User: A phenylalanine sits on a strand of my target, a CBS domain-containing protein from Nocardia, and I want to understand how a nanobody might bind the surface around it.

The target sequence, possibly a single domain, is: MTTAMLPPPPIHHPLEIPQHAVGVIHRVRDAVRALPAPTLPRDMLAATTVGDLAFTHVIDARTLAVVARKDRHIQPIAAMITEHLLGVTATVVGSAIMVTLR

The starting nanobody is: QVQLVESGGALVQPGGSLRLSCAASGFTEGFAIYRWYRQAPGKEREWVAGIDSEANSTSYEDSVKGRFTISRDDARNTVYLQMNSLKPEDTAVYYCAKEVIRGFFSFWRYWGQGTQVTVSS

Modelled complex:
Amino acid sequence: MTTAMLPPPPIHHPLEIPQHAVGVIHRVRDAVRALPAPTLPRDMLAATTVGDLAFTHVIDARTLAVVARKDRHIQPIAAMITEHLLGVTATVVGSAIMVTLR
Amino acid sequence: QVQLVESGGALVQPGGSLRLSCAASGFTEGFAIYRWYRQAPGKEREWVAGIDSEANSTSYEDSVKGRFTISRDDARNTVYLQMNSLKPEDTAVYYCAKEVIRGFFSFWRYWGQGTQVTVSS
Repeated sequence: MTTAMLPPPPIHHPLEIPQHAVGVIHRVRDAVRALPAPTLPRDMLAATTVGDLAFTHVIDARTLAVVARKDRHIQPIAAMITEHLLGVTATVVGSAIMVTLR
Repeated sequence: QVQLVESGGALVQPGGSLRLSCAASGFTEGFAIYRWYRQAPGKEREWVAGIDSEANSTSYEDSVKGRFTISRDDARNTVYLQMNSLKPEDTAVYYCAKEVIRGFFSFWRYWGQGTQVTVSS
């Protein structure tokens, strides 16, 4: 079994992100980047957060593209986003995870 | 039509350096990420480095961190991979890729034809 570093203690309840604030998508970007890195059985990484494993780019006021640095990290990262952030949906398109405000 | 042409591959001694270039032509709209991949004989193609052209964010595979540097020259529409302290295990065909995200569900990946790097005594 690969390294099983435990992530930082989980947030008890995912934060709900207000739908109308101009800066909401930027706060989503920051929140996504700060999420603990998922368990990656085949990788010996120094990464501790999703931001270490993905590029992030704000597409527009409602959409963030999260592009995994390695293809095999796409699904684990999408799962971390879905598990920890309320008020968004995460859709995988190619190597990108499109995170949209609901 | 997007075209990517890699160059700069060569035979070098261990400990040597090379700079690979990836010249891009053709216009694309949207957010773009450039990546270098490599493929050694008999192995799957693997990611090496990437650069986000808007934020100047870079990322590297662990085995090349500190030795390789990815950079971009926007004026020449060219991405570089500076490879220092080369090792025999760096021997591979190196490919440039451009990934373009244009909107909610629009993702495209374009590949170059590759350039050979051989690190040998």

Advisor: Every structure and outcome here is computed, so treat each as a plausible estimate rather than a measurement. Each design adds mutations to the best nanobody so far, the working design, and is compared with it. The starting nanobody has no reliably predicted pose.

User: Is G50Y something I'd regret ordering, binding-wise?

Advisor: Probably; predicted binding gets worse. This puts a large aromatic ring where the binder's CDR2 has a glycine. Neither version docks convincingly, so contacts cannot explain the loss, and G50 stays.

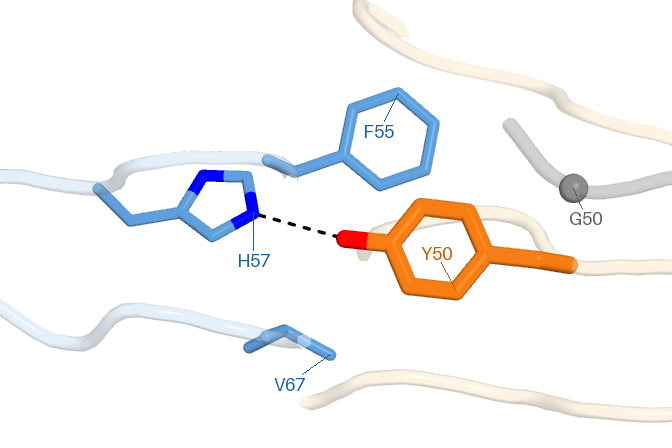
G50Y is shown with the old residue in gray, the new one in orange, and target F55, H57 and V67 in blue. Each close-up shows one of several predicted models, with close polar atoms joined by dashes; only those that persist from model to model count as bonds in the text.

User: Does F104G/F105G compromise recognition of the target?

Advisor: No, predicted recognition is essentially unaffected. The binder's CDR3 loses two rings and presumably becomes more flexible, but the pose is uncertain before and after. The starting sequence remains the working design.

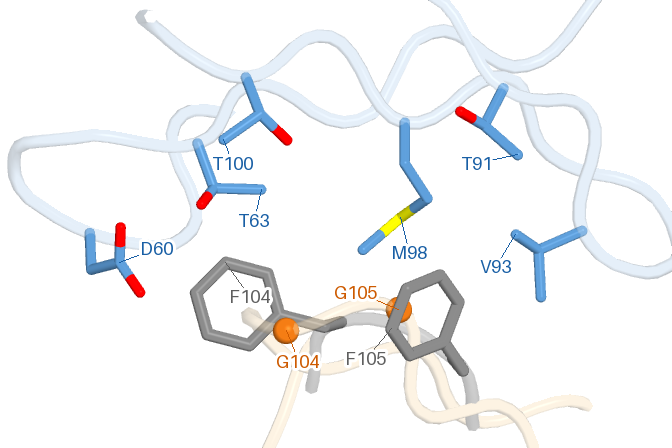
F104G/F105G is shown with target D60, T63, T91, V93, M98 and T100.

User: I'm worried S59T might wreck binding. Should I be?

Advisor: Yes, binding is predicted to worsen. Threonine keeps the hydroxyl at this CDR2 position and adds a methyl group. Without a trustworthy pose for either version, the cause is unclear. The binder keeps S59.

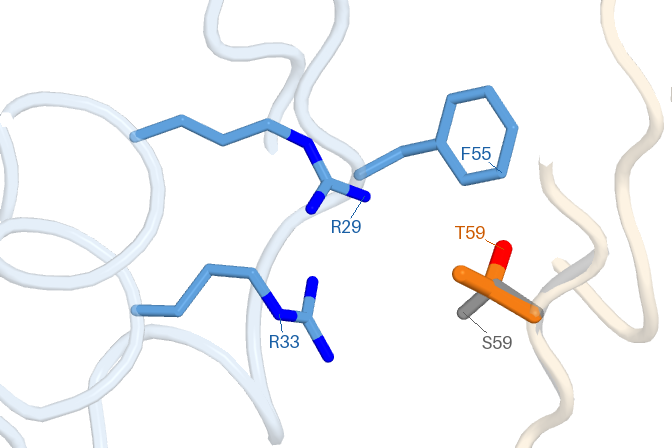
S59T is shown with target R29, R33 and F55, the old binder laid onto the new pose.

User: Could you help me understand the effect of I33E on how well the binder recognises the target?

Advisor: Recognition is expected to suffer. A hydrophobic CDR1 side chain becomes a charged one, which is generally costly to bury, though neither pose is reliable enough to show burial. The binder keeps I33.

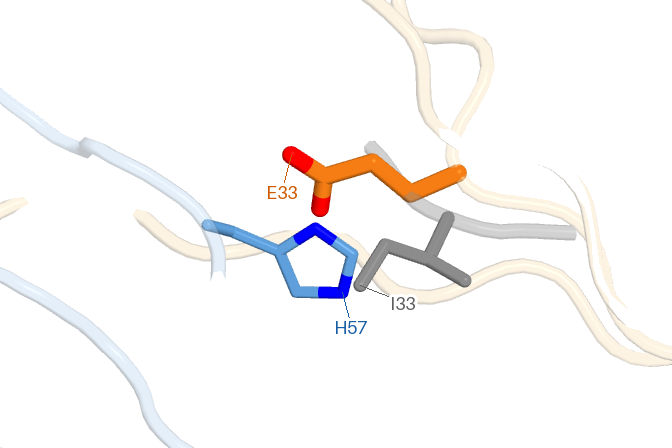
I33E is shown with target H57, the old binder laid onto the new pose.

User: Can the F104P variant out-bind the working design?

Advisor: Yes, it is predicted to. The nanobody now has a credible pose, with P104 in CDR3 lightly brushing target D60, T63, V93 and M98. Such faint contact suggests that the benefit comes from loop shape, since proline restricts the backbone. F104P is carried forward.

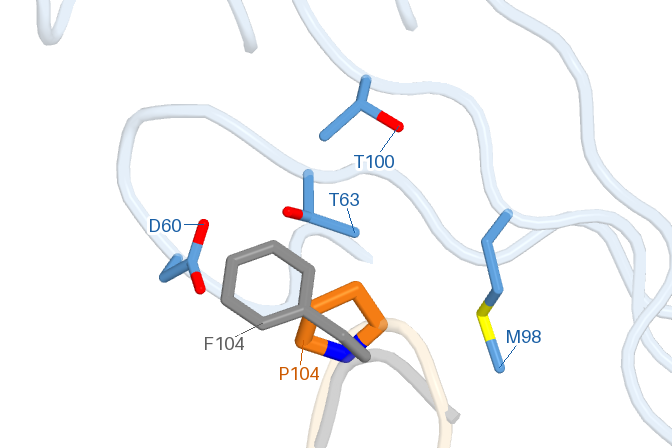
F104P is shown with target D60, T63, M98 and T100.

User: Will the target be bound less tightly after F107N?

Advisor: Yes, less tightly, according to the prediction. In CDR3, the ring of F107 lies against target V93, G94, S95 and A96, a short turn and its flanking strand residues. With the smaller, polar asparagine, the pose becomes uncertain, suggesting that the ring anchors the binder. F107 stays.

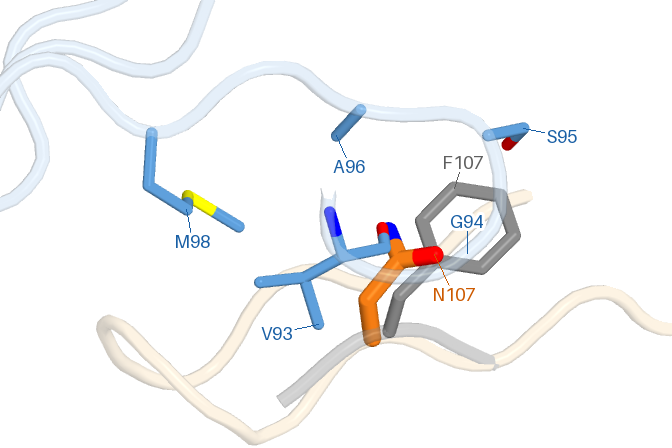
F107N is shown with target V93, G94, S95, A96 and M98.

User: Would I regret ordering E99D?

Advisor: No, it greatly improves predicted binding. This CDR3 residue only grazes target V67 in either form. Elsewhere, binder D52 gains packing against target F55, while binder I101 loses it with target A65 and M98, and binder R109 loses a hydrogen bond to target S95.

Those exchanges don't explain so large a gain. Aspartate holds the same charge one carbon closer to the backbone, which may let the loops settle differently. E99D joins F104P in the working design.

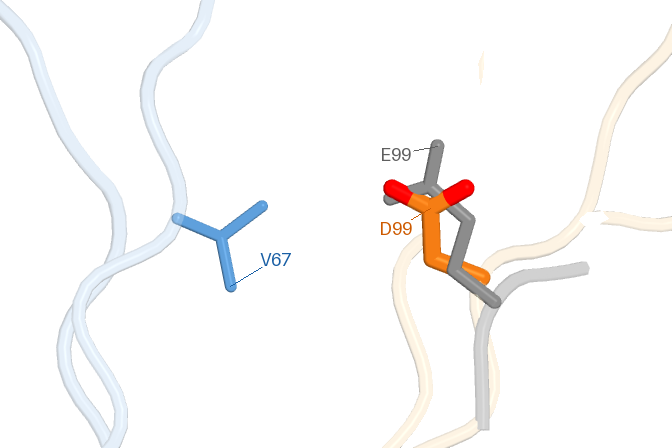
E99D is shown with target V67.

User: Does G103Y/F105W compromise recognition?

Advisor: Yes, predicted recognition is badly compromised. In CDR3, G103 lightly touches target I59 and M98, whereas tyrosine finds no stable partner. Binder position 105 goes from grazing target V93 to packing against target I59, T63 and M98.

Meanwhile, binder I101 trades target I59 for M98, and binder P104 loses its packing against target T63. The added bulk may displace these neighbours, but the two mutations' effects can't be separated here. Neither is kept.

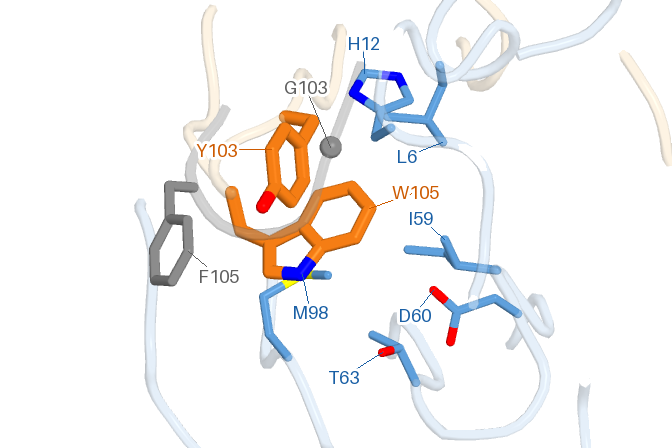
G103Y/F105W is shown with target residues including I59, T63 and M98, the old binder laid onto the new pose.

User: Should I worry that S59G/F107M might wreck binding?

Advisor: Yes, binding is predicted to worsen sharply. Binder S59 packs against and hydrogen-bonds to target R69, while glycine only skims target F55 and R69. Methionine at binder 107 retains target V93 and S95 but gives up G94 and A96. Either loss could matter, and a new hydrogen bond from binder D99 to target S95 apparently cannot compensate. Both mutations are dropped.

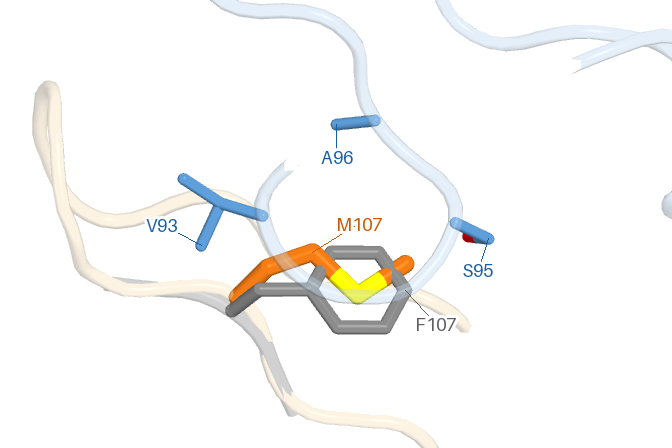
F107M is shown with target V93, S95 and A96, the old binder laid onto the new pose.

User: I wonder how D52Y/P104D affects recognition.

Advisor: It suffers greatly in the prediction. At binder 52 in CDR2, tyrosine keeps the packing against target F55 and adds H57. Aspartate at binder 104 makes no lasting contact, where proline rests against target T63. The pose shifts, and binder D99 gains a hydrogen bond to target S95. Extra bulk or a looser, more acidic CDR3 could be responsible, and neither mutation is kept.

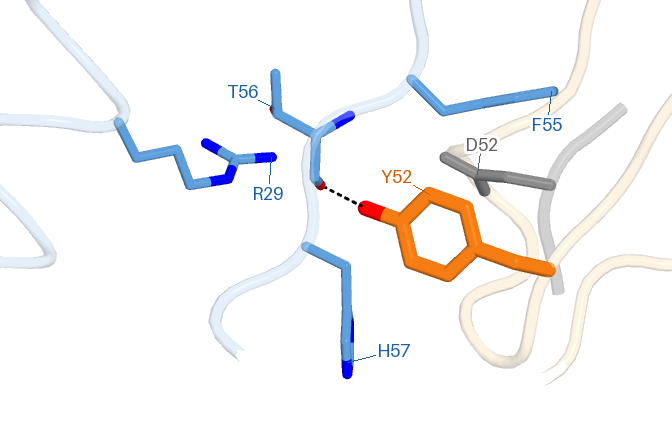
D52Y is shown with target R29, F55, T56 and H57.

User: Can G103F out-bind the working design?

Advisor: No, it is predicted to fall far short. Glycine's light contact with target I59 and M98 disappears, and the ring finds no steady replacement. The pose moves, and packing is lost between binder I101 and target I59, and between binder P104 and target T63. G103Y/F105W shows the same losses, suggesting that the loop needs glycine's small size or backbone freedom here. G103 stays.

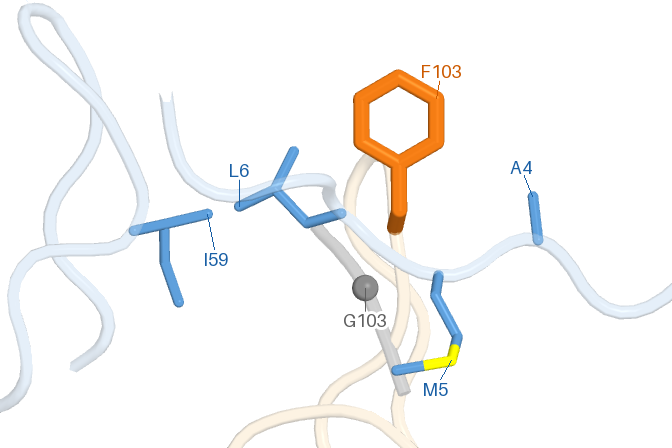
G103F is shown with target A4, M5, L6 and I59.

User: Will the target be held less tightly after F31I/R109L?

Advisor: Yes, far less tightly, as modelled. F31 in CDR1 lies against target H57, and R109 in CDR3 forms a salt bridge with target D71. With aliphatic side chains at both positions, no dependable pose remains. The missing ring, the missing charge or both could account for that. The working design is unchanged.

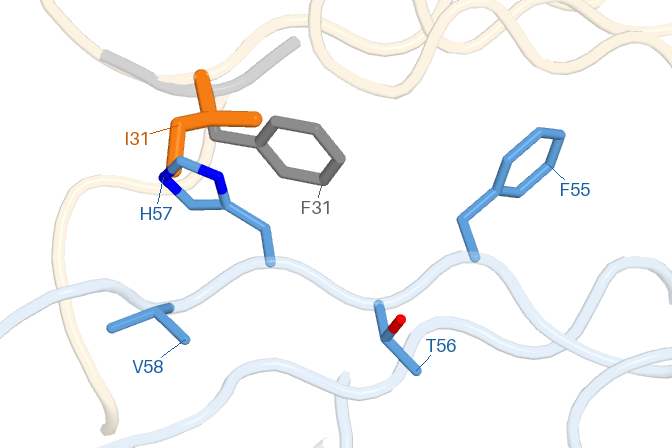
F31I is shown with target F55, T56, H57 and V58, the variant laid onto the earlier design's pose.

User: Is S57D/P104R an order I'd regret?

Advisor: Not really; predicted binding is about the same. In CDR2, S57 only brushes target F55 and R69, while aspartate packs against the first and forms a salt bridge with the second. Arginine at binder 104 keeps the contact with target T63 and adds T100. The cost of stripping water from charged groups, or of losing proline's rigidity, may offset these additions. The pair is not carried forward.

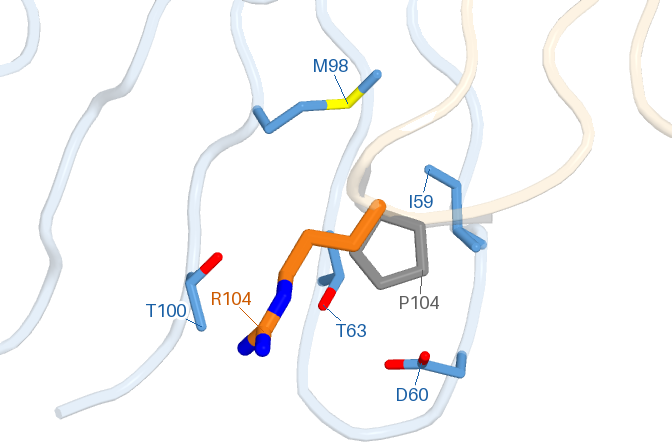
P104R is shown with target I59, D60, T63, M98 and T100.

User: Does F31Y/W108Q compromise recognition of the target?

Advisor: No, predicted recognition improves. Tyrosine at binder 31 rests against target H57 as phenylalanine does, and position 108 in CDR3 has no persistent target contact either way. The contacts therefore don't explain the gain. Both mutations add polarity, which might suit exposed positions, but neither can be credited alone. Both enter the working design.

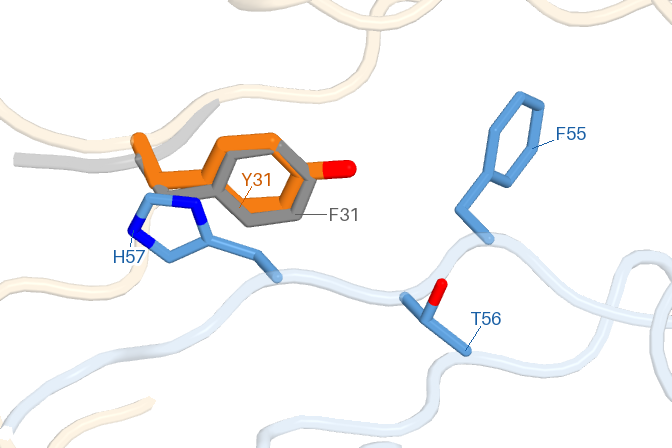
F31Y is shown with target F55, T56 and H57.

User: I'm worried Y31L/F107I might wreck binding. Should I be?

Advisor: Yes, it is expected to become much worse. The binder loses the ring against target H57 and the ring across target V93 to A96, and can no longer be placed with confidence. Leucine and isoleucine are both hydrophobic, so a broad, flat aromatic face probably matters in at least one position. Both rings stay.

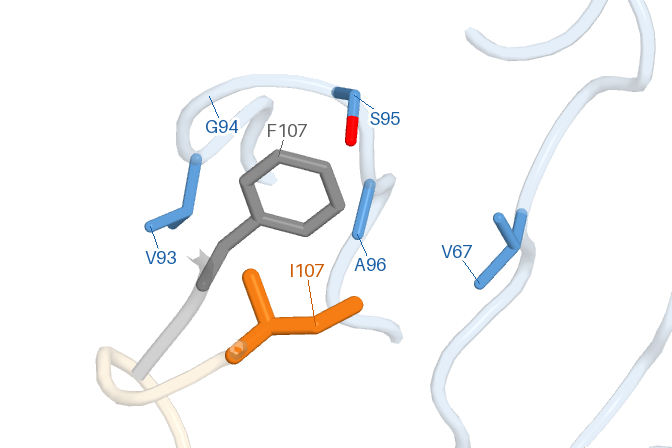
F107I is shown with target V67, V93, G94, S95 and A96.

User: Help me understand what S59Y does to recognition.

Advisor: Predicted recognition looks essentially the same. Tyrosine gives up serine's hydrogen bond to target R69 but still packs against it. It also hydrogen-bonds to the backbone of target G51 and A54 and lies against target D52, A54 and F55, while binder E54 gains packing against target H57. There seems to be room for a ring, but more contact brings no computed advantage. S59 stays.

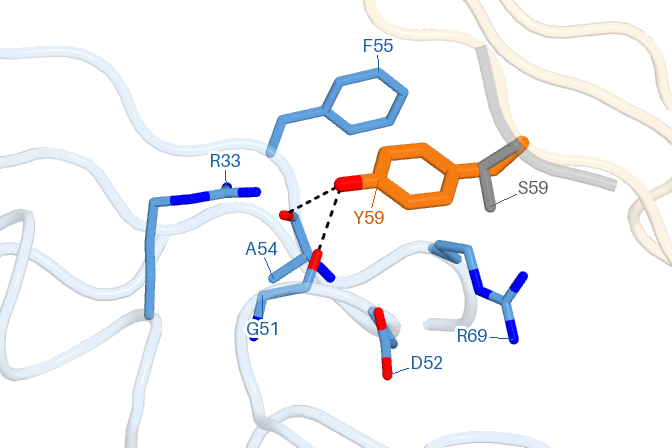
S59Y is shown with target R33, G51, D52, A54, F55 and R69.

User: Can the R109Q variant out-bind the working design?

Advisor: No, its predicted binding falls far short. Binder R109 pairs with the negative charge of target D71, on a helix, whereas the shorter, neutral glutamine makes no sustained contact. As this mutation comes alone, it points to the salt bridge as an important support. R109 stays.

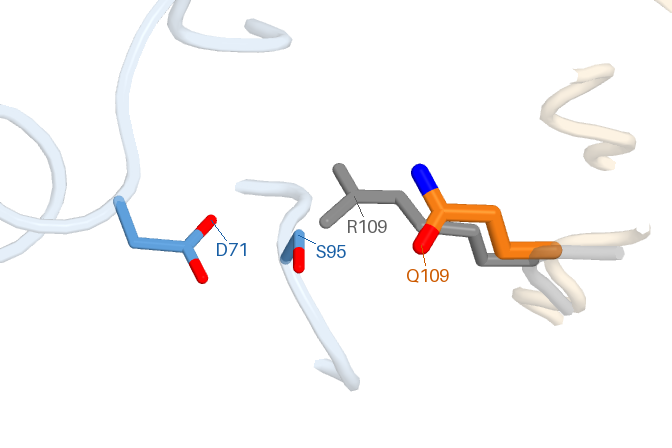
R109Q is shown with target D71 and S95.

User: Will the target be bound less tightly after R35F?

Advisor: Yes, much less tightly in the prediction. R35 in CDR1 hydrogen-bonds to the backbone of target A68 and R69. Phenylalanine cannot donate those bonds and settles against target F55 instead, while binder P104 loses packing against target I59. Hydrophobic contact appears to be a poor substitute for that hold on the backbone. R35 stays.

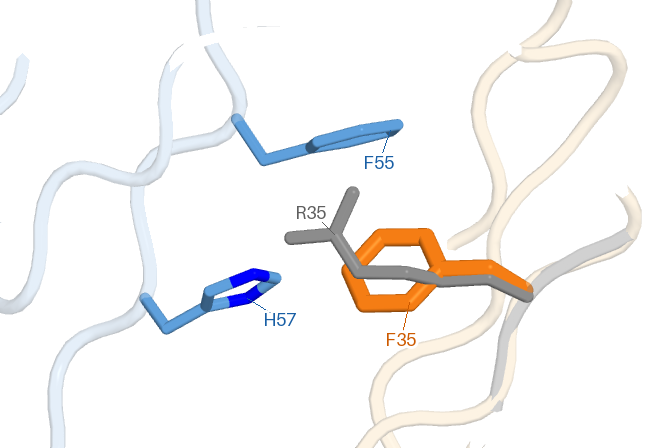
R35F is shown with target F55 and H57, the old binder laid onto the new pose.

User: Is R35K/R109N something I'd regret ordering?

Advisor: Probably; predicted binding gets worse. Neither new residue holds a steady target contact, so the backbone bonds to target A68 and R69 and the salt bridge to target D71 are gone. Binder E54 gains packing against target H57, and binder P104 loses it with target I59.

Lysine is still positive, which hints that the backbone bonds need arginine's reach and multiple donors. The contacts don't explain why this pair costs less than R35F or R109Q alone. Neither mutation is kept.

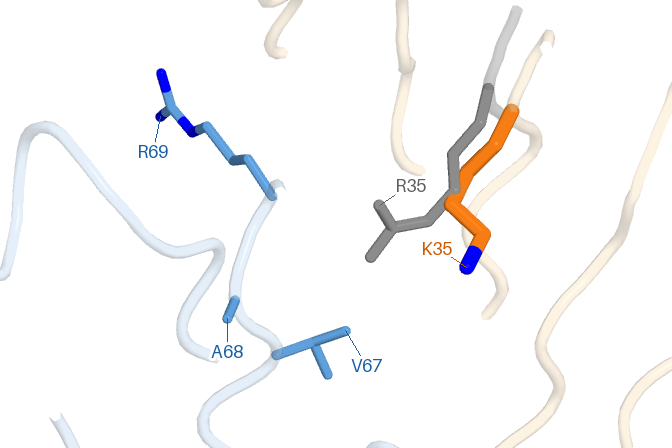
R35K is shown with target V67, A68 and R69.

User: Which design comes out best overall?

Advisor: The one carrying F31Y/E99D/F104P/W108Q, which has a confidently modelled interface and is predicted to bind far better than the start.

Its sequence is: QVQLVESGGALVQPGGSLRLSCAASGFTEGYAIYRWYRQAPGKEREWVAGIDSEANSTSYEDSVKGRFTISRDDARNTVYLQMNSLKPEDTAVYYCAKDVIRGPFSFQRYWGQGTQVTVSS

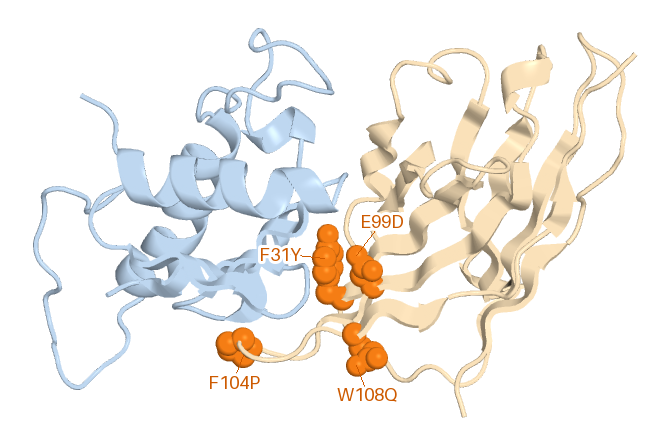
The whole final complex is shown with the target in pale blue, the binder in pale orange, and side chains that differ from the start as orange spheres.

User: What does this target want from a binder?

Advisor: The predictions favor packing across the target's strands, with polar anchors around target A68 to D71. For packing, they favor aromatic rings at binder 107, over target V93 to A96, and probably at binder 31, against target H57, although 31 only ever changes alongside another position. Binder I33 supplies hydrophobic contact with target F55 and V67, as binder I101 does with target I59 and M98. Binder D52 and S57 also rest against target F55.

For the anchors, they favor arginine at binder 35, reaching the backbone of target A68 and R69, and at binder 109, pairing with target D71. Binder S59 hydrogen-bonds to target R69, though tyrosine does about as well there. Untested positions also take part: binder E54 hydrogen-bonds to target H57, and framework residues W47, Y60 and E61 engage the target's R69 and K70 loop.

In CDR3, the predictions favor aspartate over glutamate at 99, glycine at 103, and proline over phenylalanine at 104, probably for loop shape. They argue against putting a ring at binder 103, removing the one at 107, or replacing either anchoring arginine, even when a replacement makes new contacts of its own.